The binder, an antibody Fv, covers a helical face and an adjoining loop of an Arc-like DNA binding domain-containing protein from Eubacteriales. This surface mixes hydrophobic and polar side chains with several positive charges. All structures and changes in binding described here are computed, and none has been checked by experiment.

Target: MKPQQPEITVHLPEDLLRRMLYIAKTEGRTPNNQVILLLRNNTQYFERTHGKIPSEALRAIDITPYLVSGTETEKEKEAESHE

Starting design: VH: EVKLEESGGGLVQPGGSMKLSCAASGFIEMLPIMDWVRQSPEKGLEWVAEIFNRVLGSAIHYAESVKGRFTVSRDDSKSSVYLQMNSLRAEDTGIYYCSGGVFDYWGQGTLVTVSA VL: QVVLTQSPGIMSASPGEKVTITCSASSSVDIFYWFQQKPGTSPKLWIYSTSNLASGVPARFRGSGSGTSYSLTISRMEAEDAATYYCQQISSDTITFGGGTKLEIK

Modelled complex:
């Protein structure tokens, strides 16, 4: 079975989206990787200023609402299993 | 796997200068917040400097004992952090570690000896 | 600047003994860590945010404290626990370590 990836949908002001896409292209990143970079750095800053997030606290976060279910094609599933 | 490697230590006279390097590998995309920590038998561990990455505004912090004498810098294209040490004193003697990810990762250290 | 005072500086414990190392701060501290270091090696993050064990740290270790008073406890000393332990505080623009406690096995 193909692993599901957690995702979240956001509504962005158009100007902010255009600026983010411009920065990503300038830096050689996909839009997805640009967002991941920003989230990693925001997390790092939070932990630097408030202390590291405890592992038990992280495990208690329910991410089930953010899992993409039942939308993967059989082609994508087969490609992953043959790799 | 993350690896940090310090270099550039050695023997220097009081008042002299030295530049340390920390080469990093295994970090995804960009180096995290990086710190320099030194260690001597007399004082144990002593934090020296910290540098944030450019996403976080490139903030820099120094221990009071080194302000005005030491400069930390980074070169993301080389995945490296540097510590320029000027006006060295005997009390600056020690093993200098670079550390990353708010002390999650440490190098093996490089020895700096300040002696007449 | 916040000064961290560790006590004791050196101690010995027999296998199976309970060990307590203390760290006293000159003013209240919000972010507090412990590091373990063995001779010839780099320090390792051991306990973070006062009471959370870092990955791979045995369950016999415990951290506690608040304000100006913090401790590291080993419920039953083992030979591999012999090391030097450092406390650390982190603030917005400064970071300080305690002087260290060298823990020896009897």
């Amino acid at each position: 079975m193909k692993p599901q990836q957690p995702e979240i949908t956001v509504h962005l002001p158009e100007d902010l989206l255009r600026r983010m896409l411009y920065i990503a292209k300038t830096e050689g990143r996909t839009p997805n990787n640009q967002v991941i970079l920003l989230l990693r750095n925001n997390t790092q800053y939070f932990e630097r200023t408030h202390g590291k997030i405890p592992s038990e606290a992280l495990r208690a976060i329910d991410i089930t609402p953010y899992l993409v279910s039942g939308t993967e094609t059989e082609k994508e599933k087969e490609a992953e299993s043959h790799e | 796997e993350v690896k940090l490697e310090e270099s550039g230590g050695g023997l220097v006279q009081p008042g002299g200068s030295m530049k340390l390097s920390c080469a990093a590998s295994g970090f995804i995309e960009m180096l995290p917040i990086m710190d320099w920590v030194r260690q001597s038998p007399e004082k144990g561990l002593e934090w020296v400097a910290e540098i944030f990455n450019r996403v976080l505004g490139s903030a820099i912090h120094y221990a009071e004992s080194v302000k005005g004498r030491f400069t930390v810098s980074r070169d993301d294209s080389k995945s490296s952090v540097y510590l320029q040490m000027n006006s060295l004193r005997a009390e600056d003697t020690g093993i200098y570690y670079c550390s990353g990810g708010v002390f999650d990762y440490w190098g093996q250290g490089t020895l700096v000896t300040v002696s007449a | 600047q916040v000064v961290l005072t560790q006590s004791p500086g050196i101690m010995s414990a027999s296998p199976g003994e309970k060990v307590t190392i203390t760290c006293s701060a000159s003013s209240s501290v919000d972010i507090f860590y412990w590091f373990q270091q063995k001779p010839g090696t780099s320090p390792k993050l051991w306990i973070y945010s006062t009471s959370n064990l870092a990955s791979g740290v045995p369950a016999r270790f415990r951290g506690s404290g608040s304000g100006t008073s913090y401790s590291l406890t080993i419920s039953r000393m083992e030979a591999e626990d012999a090391a030097t332990y450092y406390c650390q505080q982190i603030s917005s623009d400064t970071i300080t370590f305690g002087g260290g406690t060298k823990l020896e096995i009897k």

The heavy chain lies mainly along the helical stretch from Leu37 to Arg48, while the light chain continues over the loop around Lys52. Binder residues carry the prefix H: or L: and are numbered sequentially along each chain, not by an antibody scheme. Target residues have no prefix. Each mutant is made from and compared with the incumbent, the best design so far.

## Mutant 1: H:Ile33 and L:Ser91

The swaps are H:isoleucine 33 to serine and L:serine 91 to tyrosine. The isoleucine, in CDR-H1, rests against Gln44 and Arg48, and the serine's backbone, in CDR-L3, hydrogen-bonds to Arg48.

The mutant is predicted to bind far worse, and no reliable complex emerges. Removing packing on one side of Arg48 while adding bulk on another may disrupt its niche.

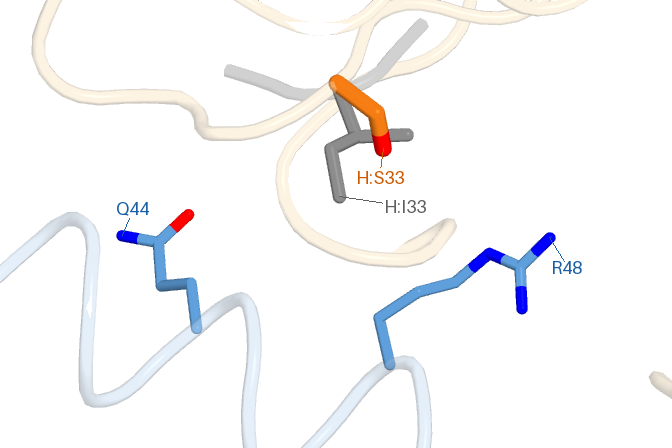
H:Ile33 to serine beside Gln44 and Arg48, with the old side chain gray, the new one orange and target residues blue. Here and below, any dashes link polar atoms that lie close in one sampled model; a bond that most other predictions lack is treated as absent in the text.

## Mutant 2: L:Tyr48 and L:Ser49

This mutant changes L:tyrosine 48 to phenylalanine and L:serine 49 to glutamate. The framework tyrosine lies against Lys52 and Pro54 and hydrogen-bonds to the Ser55 backbone. Its CDR-L2 neighbor bonds to the Lys52 backbone.

Predicted affinity falls steeply, and the binding mode becomes uncertain. Phenylalanine keeps the ring, so the larger, charged glutamate is the likelier problem: it may fit poorly against the target's backbone.

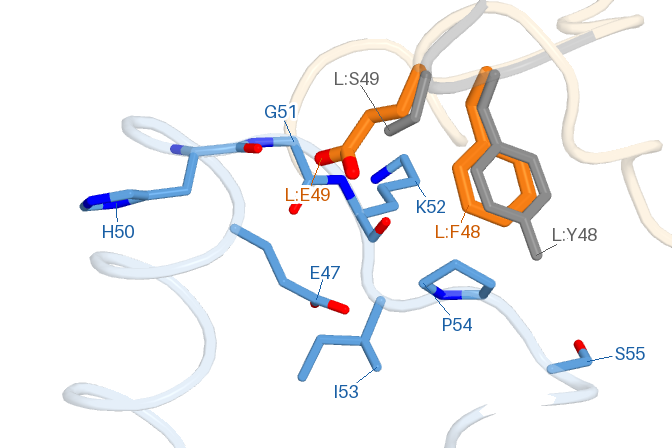
L:Tyr48 to phenylalanine and L:Ser49 to glutamate, overlaid on the earlier pose near Lys52, Pro54 and Ser55.

## Mutant 3: H:Val55 and H:Asp104

Here the swaps are H:valine 55 to leucine and H:aspartate 104 to arginine. The valine, in CDR-H2, touches Leu37 and Asn41, while the CDR-H3 aspartate forms a salt bridge with Lys52.

The result is a large predicted loss, with no trustworthy placement. Suspicion falls on the arginine, which replaces an attraction to Lys52 with a like charge.

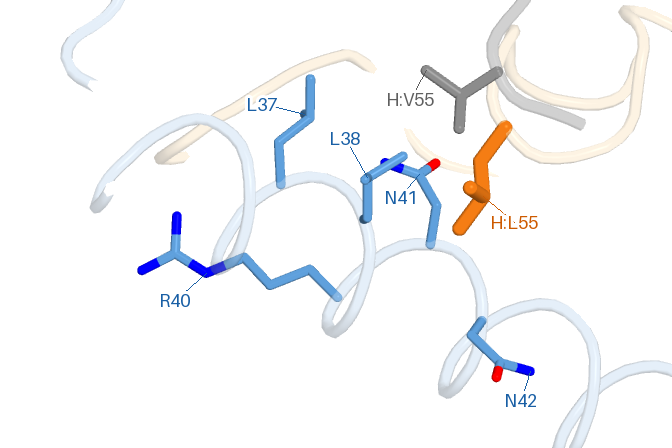
H:Val55 to leucine, overlaid on the earlier pose near Leu37, Leu38 and Asn41.

## Mutant 4: H:Val55 and L:Tyr48

Next come H:valine 55 to alanine and L:tyrosine 48 to histidine, altering the contact with Leu37 and Asn41 and the ring over Lys52 and Pro54.

Predicted affinity is about level, and the incumbent stays. Alanine only grazes Asn41. Histidine keeps the tyrosine's packing without its bond to Ser55, which suggests that this bond is dispensable.

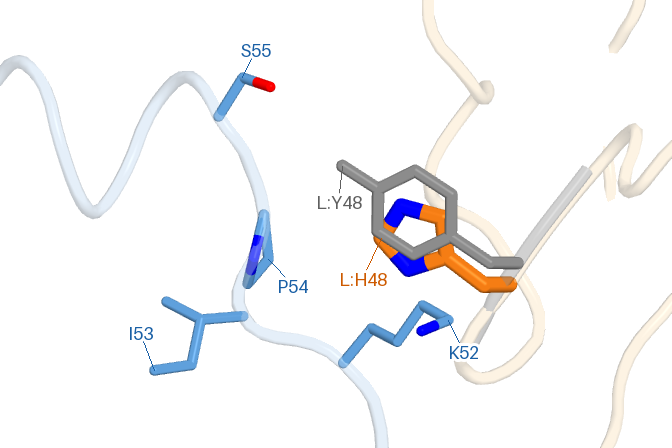
L:Tyr48 to histidine beside Lys52, Pro54 and Ser55.

## Mutant 5: H:Arg54 and H:Gly101

The swaps are H:arginine 54 to tyrosine and H:glycine 101 to tyrosine. The CDR-H2 arginine pairs with Glu27 but also sits near the like charge of Arg29. The CDR-H3 glycine offers only a backbone hydrogen bond to Lys52.

This mutant is predicted to bind better and becomes the incumbent, carrying both tyrosines forward. H:Tyr101 keeps the backbone bond and adds packing against Gln44, while H:Tyr54 just brushes Glu27. New packing, relief of repulsion or both may outweigh the lost salt bridge.

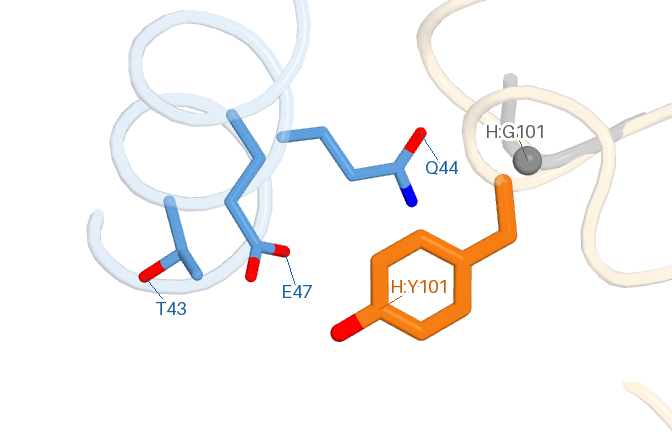
H:Gly101 to tyrosine near Thr43, Gln44 and Glu47.

## Mutant 6: H:Leu56 and L:Ile90

This pair is H:leucine 56 to alanine and L:isoleucine 90 to arginine. The CDR-H2 leucine covers Asn41 and Tyr45, and the CDR-L3 isoleucine leans on Arg48.

The mutant is far inferior by the score, and its pose is unresolved. Alanine would expose part of the helix, and arginine would put a positive charge beside Arg48. Either could be responsible.

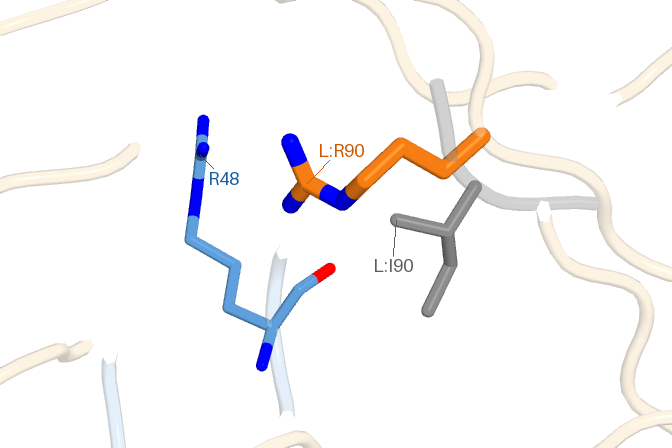
L:Ile90 to arginine beside Arg48.

## Mutant 7: H:Val55 and L:Tyr48

Now the swaps are H:valine 55 to serine and L:tyrosine 48 to glycine. In this incumbent the valine contacts Asn41, and the tyrosine covers Lys52 and Pro54 while hydrogen-bonding to Ser55.

Predicted affinity falls. Serine scarcely reaches Asn41, and glycine makes no lasting contact. Since the alanine and histidine pair was tolerated, stripping the side chain from L:48 is the more plausible cause.

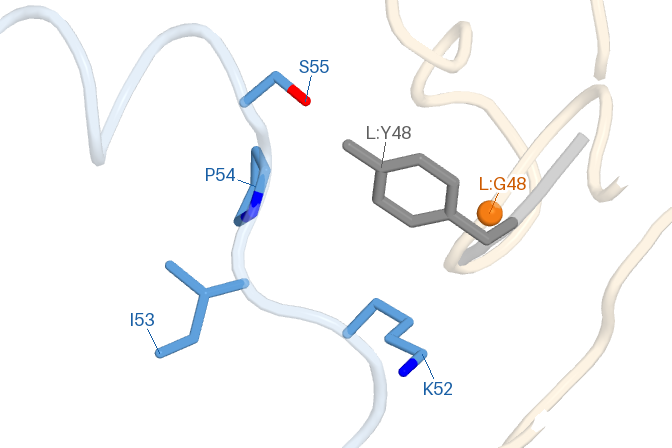
L:Tyr48 to glycine beside Lys52, Pro54 and Ser55.

## Mutant 8: H:Ile28 and H:Ile33

Both swaps lie in CDR-H1: H:isoleucine 28 to threonine and H:isoleucine 33 to leucine. The first residue rests on Arg40, the second on Gln44 and Arg48.

The outcome is a predicted loss. Leucine keeps the packing and makes a backbone bond to Gln44, but threonine hardly meets Arg40, and L:Tyr48 loses a hydrogen bond to Ser55. A smaller, more polar residue at H:28 probably covers the helix less well.

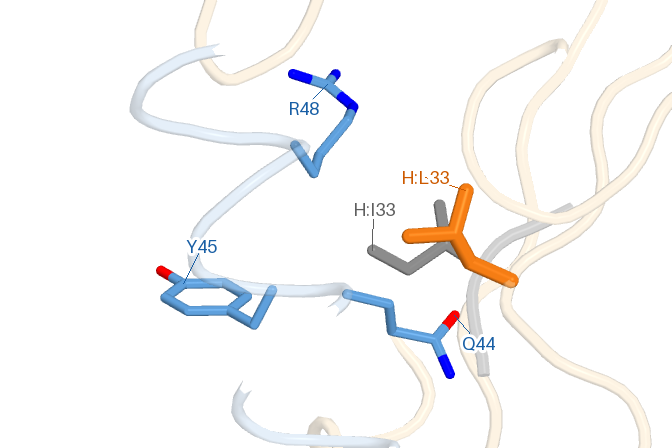
H:Ile33 to leucine among Gln44, Tyr45 and Arg48.

## Mutant 9: H:Ile28 and H:Val102

The swaps are H:isoleucine 28 to aspartate and H:valine 102 to aspartate. The isoleucine touches Arg40. The CDR-H3 valine lies against Arg48 and Lys52, with a backbone bond to the latter.

This mutant is predicted to bind much worse. H:Asp28 has no stable partner, and H:Asp102 keeps Lys52 but lets go of Arg48. Neither forms a salt bridge. Arginine and lysine have long hydrocarbon stems, and these positions seem better suited to packing than to charge pairing.

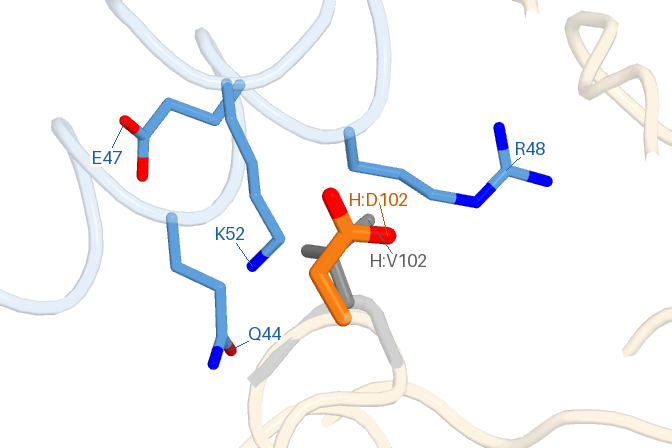
H:Val102 to aspartate near Glu47, Arg48 and Lys52.

## Mutant 10: H:Phe52 and L:Ser91

This mutant takes H:phenylalanine 52 to proline and L:serine 91 to proline. The CDR-H2 ring rests on Tyr45, and the serine's backbone bonds to Arg48.

Predicted affinity drops sharply, leaving no dependable model of the complex. The aromatic contact is removed, and proline's restricted backbone may distort either loop.

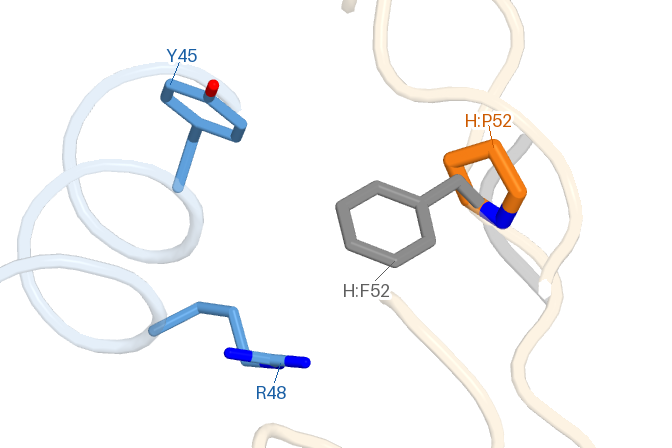
H:Phe52 to proline near Tyr45 and Arg48.

## Mutant 11: H:Ile33 and L:Tyr33

The swaps are H:isoleucine 33 to methionine and L:tyrosine 33 to serine. The isoleucine contacts Gln44 and Arg48, while the CDR-L1 tyrosine lies along Lys52 and hydrogen-bonds to its backbone.

The mutant is inferior by the score. Methionine preserves the packing and makes a backbone bond to Gln44, but serine loses touch with the target. The missing tyrosine likely matters more, as serine's hydroxyl has far less reach.

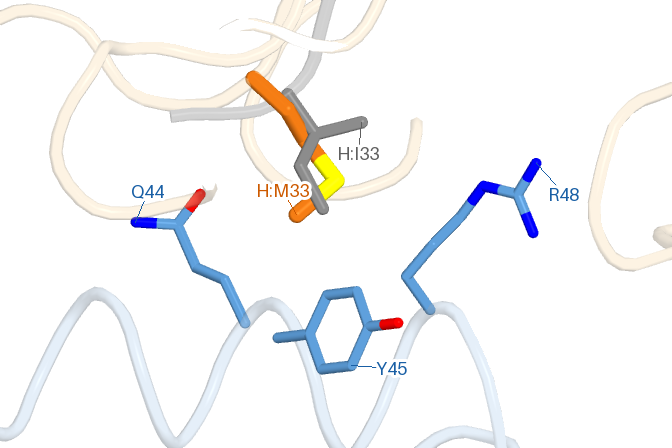
H:Ile33 to methionine among Gln44, Tyr45 and Arg48.

## Mutant 12: H:Glu29 and H:Ile33

Here the swaps are H:glutamate 29 to glutamine and H:isoleucine 33 to histidine. The CDR-H1 glutamate forms a salt bridge with Arg29 and touches Leu37. The isoleucine sits against Gln44 and Arg48.

A large predicted loss follows, and the antibody cannot be placed with confidence. Glutamine cannot maintain the salt bridge, and a polar ring may suit H:33 poorly. The two effects cannot be separated.

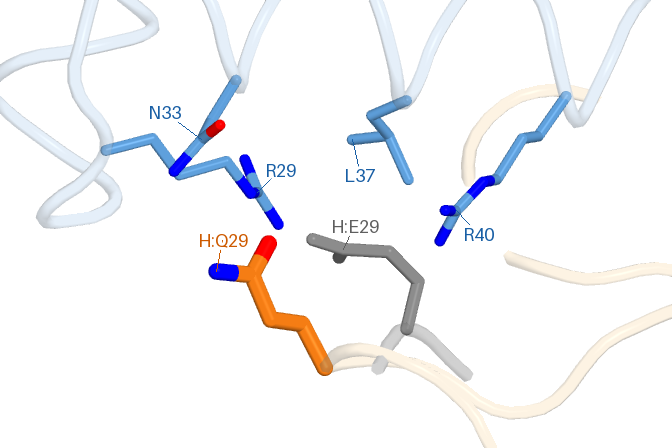
H:Glu29 to glutamine, overlaid on the earlier pose near Arg29, Asn33 and Leu37.

## Mutant 13: H:Val55 and L:Asp30

The swaps are H:valine 55 to leucine and L:aspartate 30 to lysine. The valine touches Asn41, whereas the CDR-L1 aspartate has no consistent contact.

Predicted affinity rises, and both swaps pass into the new incumbent. Leucine reaches Leu37 and Leu38 as well as Asn41, while lysine makes no regular contact. Better coverage of this hydrophobic patch is the likely reason, though the charge change may contribute. This also strengthens the case against H:Arg104 in mutant 3, which had the same leucine.

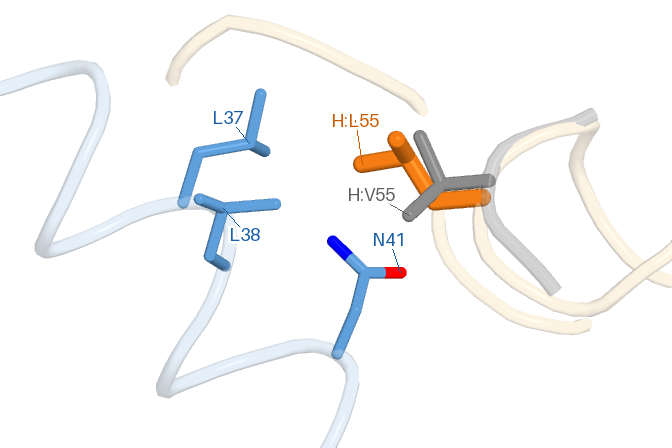
H:Val55 to leucine beside Leu37, Leu38 and Asn41.

## Mutant 14: H:Pro32 and H:Asn53

This pair is H:proline 32 to threonine and H:asparagine 53 to leucine. The CDR-H1 proline grazes Gln44, and the CDR-H2 asparagine hydrogen-bonds to Asn41.

The mutant is predicted to bind worse. Threonine adds packing on Arg40 and Asn41 and hydrogen bonding to Gln44, and leucine bonds to Asn41 through its backbone. Elsewhere, H:Met30 shifts from Leu37 to Arg40 and Gln44, H:Tyr54 meets Leu37, H:Glu29 loses a bond to Asn33, and H:Leu56 leaves Tyr45. The rearrangement apparently costs more than the new contacts supply.

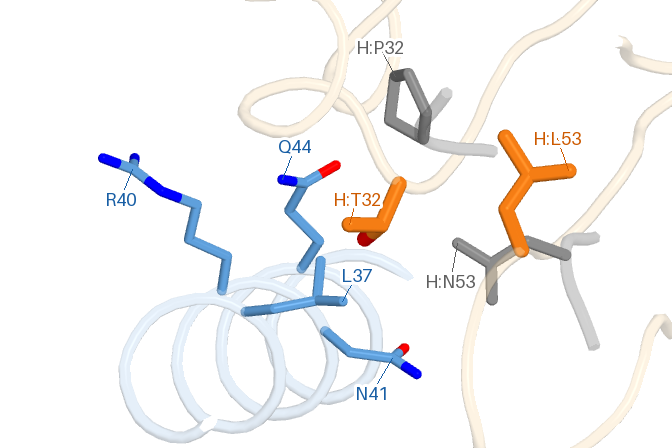
H:Pro32 to threonine and H:Asn53 to leucine near Arg40, Asn41 and Gln44.

## Mutant 15: H:Ile28 and L:Asp93

The swaps are H:isoleucine 28 to phenylalanine and L:aspartate 93 to arginine. The isoleucine rests on Arg40, and the CDR-L3 aspartate only skims Arg48.

The pair brings a predicted gain and is kept in the new incumbent. Phenylalanine spreads across Asn33, Ile36, Leu37 and Arg40, while arginine finds no steady partner. The broad ring probably helps by covering hydrophobic helix surface, although neither swap is tested alone.

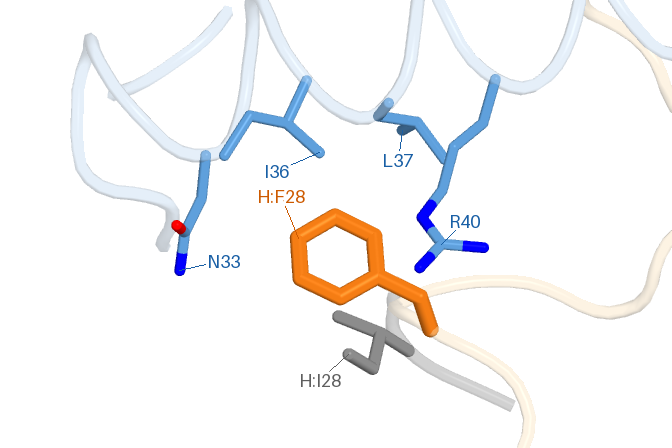
H:Ile28 to phenylalanine among Asn33, Ile36, Leu37 and Arg40.

## Mutant 16: H:Tyr54 and H:Tyr101

Next are H:tyrosine 54 to lysine and H:tyrosine 101 to isoleucine. The first lightly touches Glu27 and Arg29. The second packs against Gln44 and bonds to Lys52 through its backbone.

Predicted affinity falls a long way. Lysine makes no lasting contact, and isoleucine merely brushes Gln44, without the Lys52 bond. H:Pro32 and H:Val102 gain packing, but H:Phe28 leaves Leu37, and H:Glu29 loses its Arg29 packing and Asn33 bond. Both the missing ring at H:101 and a positive charge near Arg29 could contribute.

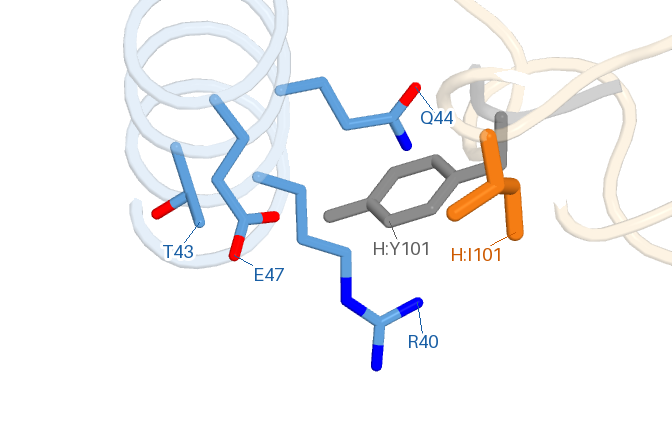
H:Tyr101 to isoleucine near Thr43, Gln44 and Glu47.

## Mutant 17: L:Tyr48 and L:Ile95

The swaps are L:tyrosine 48 to leucine and L:isoleucine 95 to leucine. The tyrosine contacts Lys52, Pro54 and the Ser55 backbone, while the CDR-L3 isoleucine grazes Arg48.

Predicted binding is essentially unchanged, so the incumbent stands. L:Leu95 still grazes Arg48, and L:Leu48 holds only Lys52, which loses its contacts with L:Leu45 and L:Ser49. The contacts do not explain why these losses cost so little.

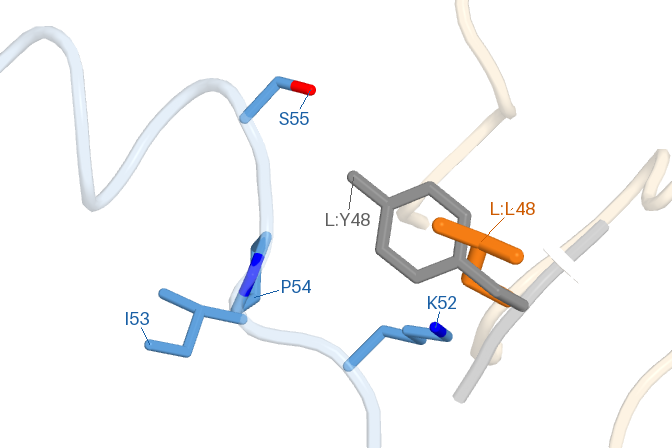
L:Tyr48 to leucine beside Lys52, Pro54 and Ser55.

## Mutant 18: H:Tyr54 and L:Tyr33

This mutant changes H:tyrosine 54 to arginine and L:tyrosine 33 to threonine. The heavy-chain ring skims Glu27 and Arg29, and the light-chain ring lines Lys52 and bonds to its backbone.

It is far inferior by the score. Neither new residue keeps a stable contact. H:Pro32 gains packing, while H:Phe28 and H:Glu29 suffer the same losses as in mutant 16. That repetition suggests a positive charge at H:54 unsettles CDR-H1, on top of the lost grip on Lys52.

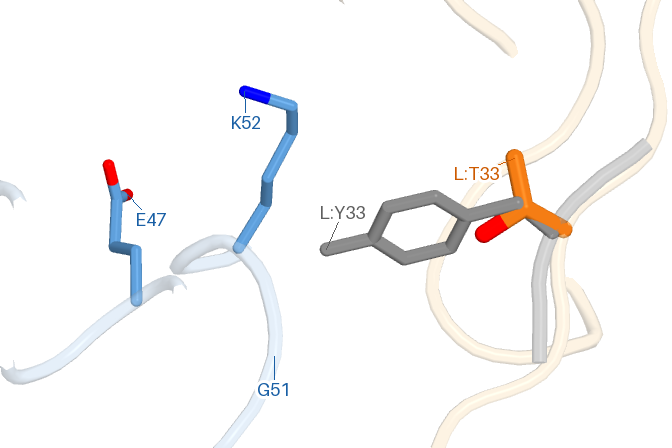
L:Tyr33 to threonine near Glu47, Gly51 and Lys52.

## What the predictions favor

The best design is mutant 15, which carries H:Phe28, H:Tyr54, H:Leu55, H:Tyr101, L:Lys30 and L:Arg93. It is predicted to bind far better than the start, with moderate confidence in the modeled interface.

Final design: VH: EVKLEESGGGLVQPGGSMKLSCAASGFFEMLPIMDWVRQSPEKGLEWVAEIFNYLLGSAIHYAESVKGRFTVSRDDSKSSVYLQMNSLRAEDTGIYYCSGYVFDYWGQGTLVTVSA VL: QVVLTQSPGIMSASPGEKVTITCSASSSVKIFYWFQQKPGTSPKLWIYSTSNLASGVPARFRGSGSGTSYSLTISRMEAEDAATYYCQQISSRTITFGGGTKLEIK

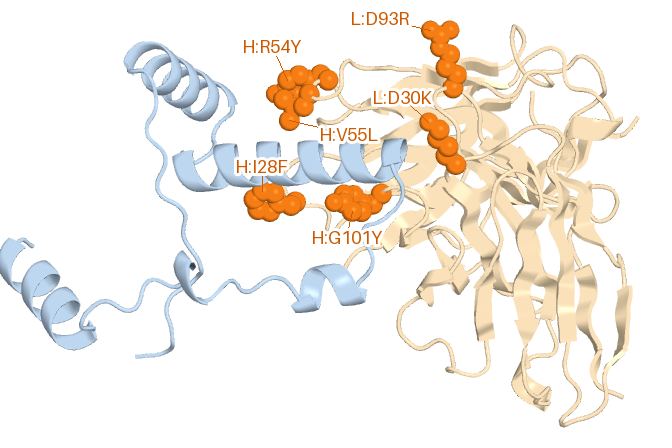
The final complex, with the target pale blue, the binder pale orange and side chains that differ from the start as orange spheres.

Because the swaps come in pairs, each preference is an inference. Along the helices, the predictions favor generous hydrophobic coverage: phenylalanine at H:28 over Ile36 and Leu37, leucine at H:55 over Leu37 and Leu38, and tyrosine at H:101 against Gln44. They also favor retaining H:Phe52 and H:Leu56 on Tyr45, and H:Asn53 as a partner for Asn41.

Arg48 and Lys52 carry the center of the modeled interface, and each appears to want both nonpolar packing and an acidic partner. H:Ile33, H:Val102 and L:Ile90 flank Arg48, which pairs with H:Glu50 and bonds to the backbone of L:Ser91 and L:Ser92. Lys52 pairs with H:Asp104 and lies against L:Tyr33. Nearby, L:48 seems to need some bulk, but not tyrosine specifically. At the other end, Arg29 is best served by keeping H:Glu29, with a neutral residue at H:54.

The predictions argue against positive charges facing Arg29, Arg48 or Lys52, although they tolerate them at L:30 and L:93, where the new side chains make no regular contact. They also disfavor aspartate in place of hydrophobic packing, small residues at H:28 or L:33, and new prolines in the contact loops.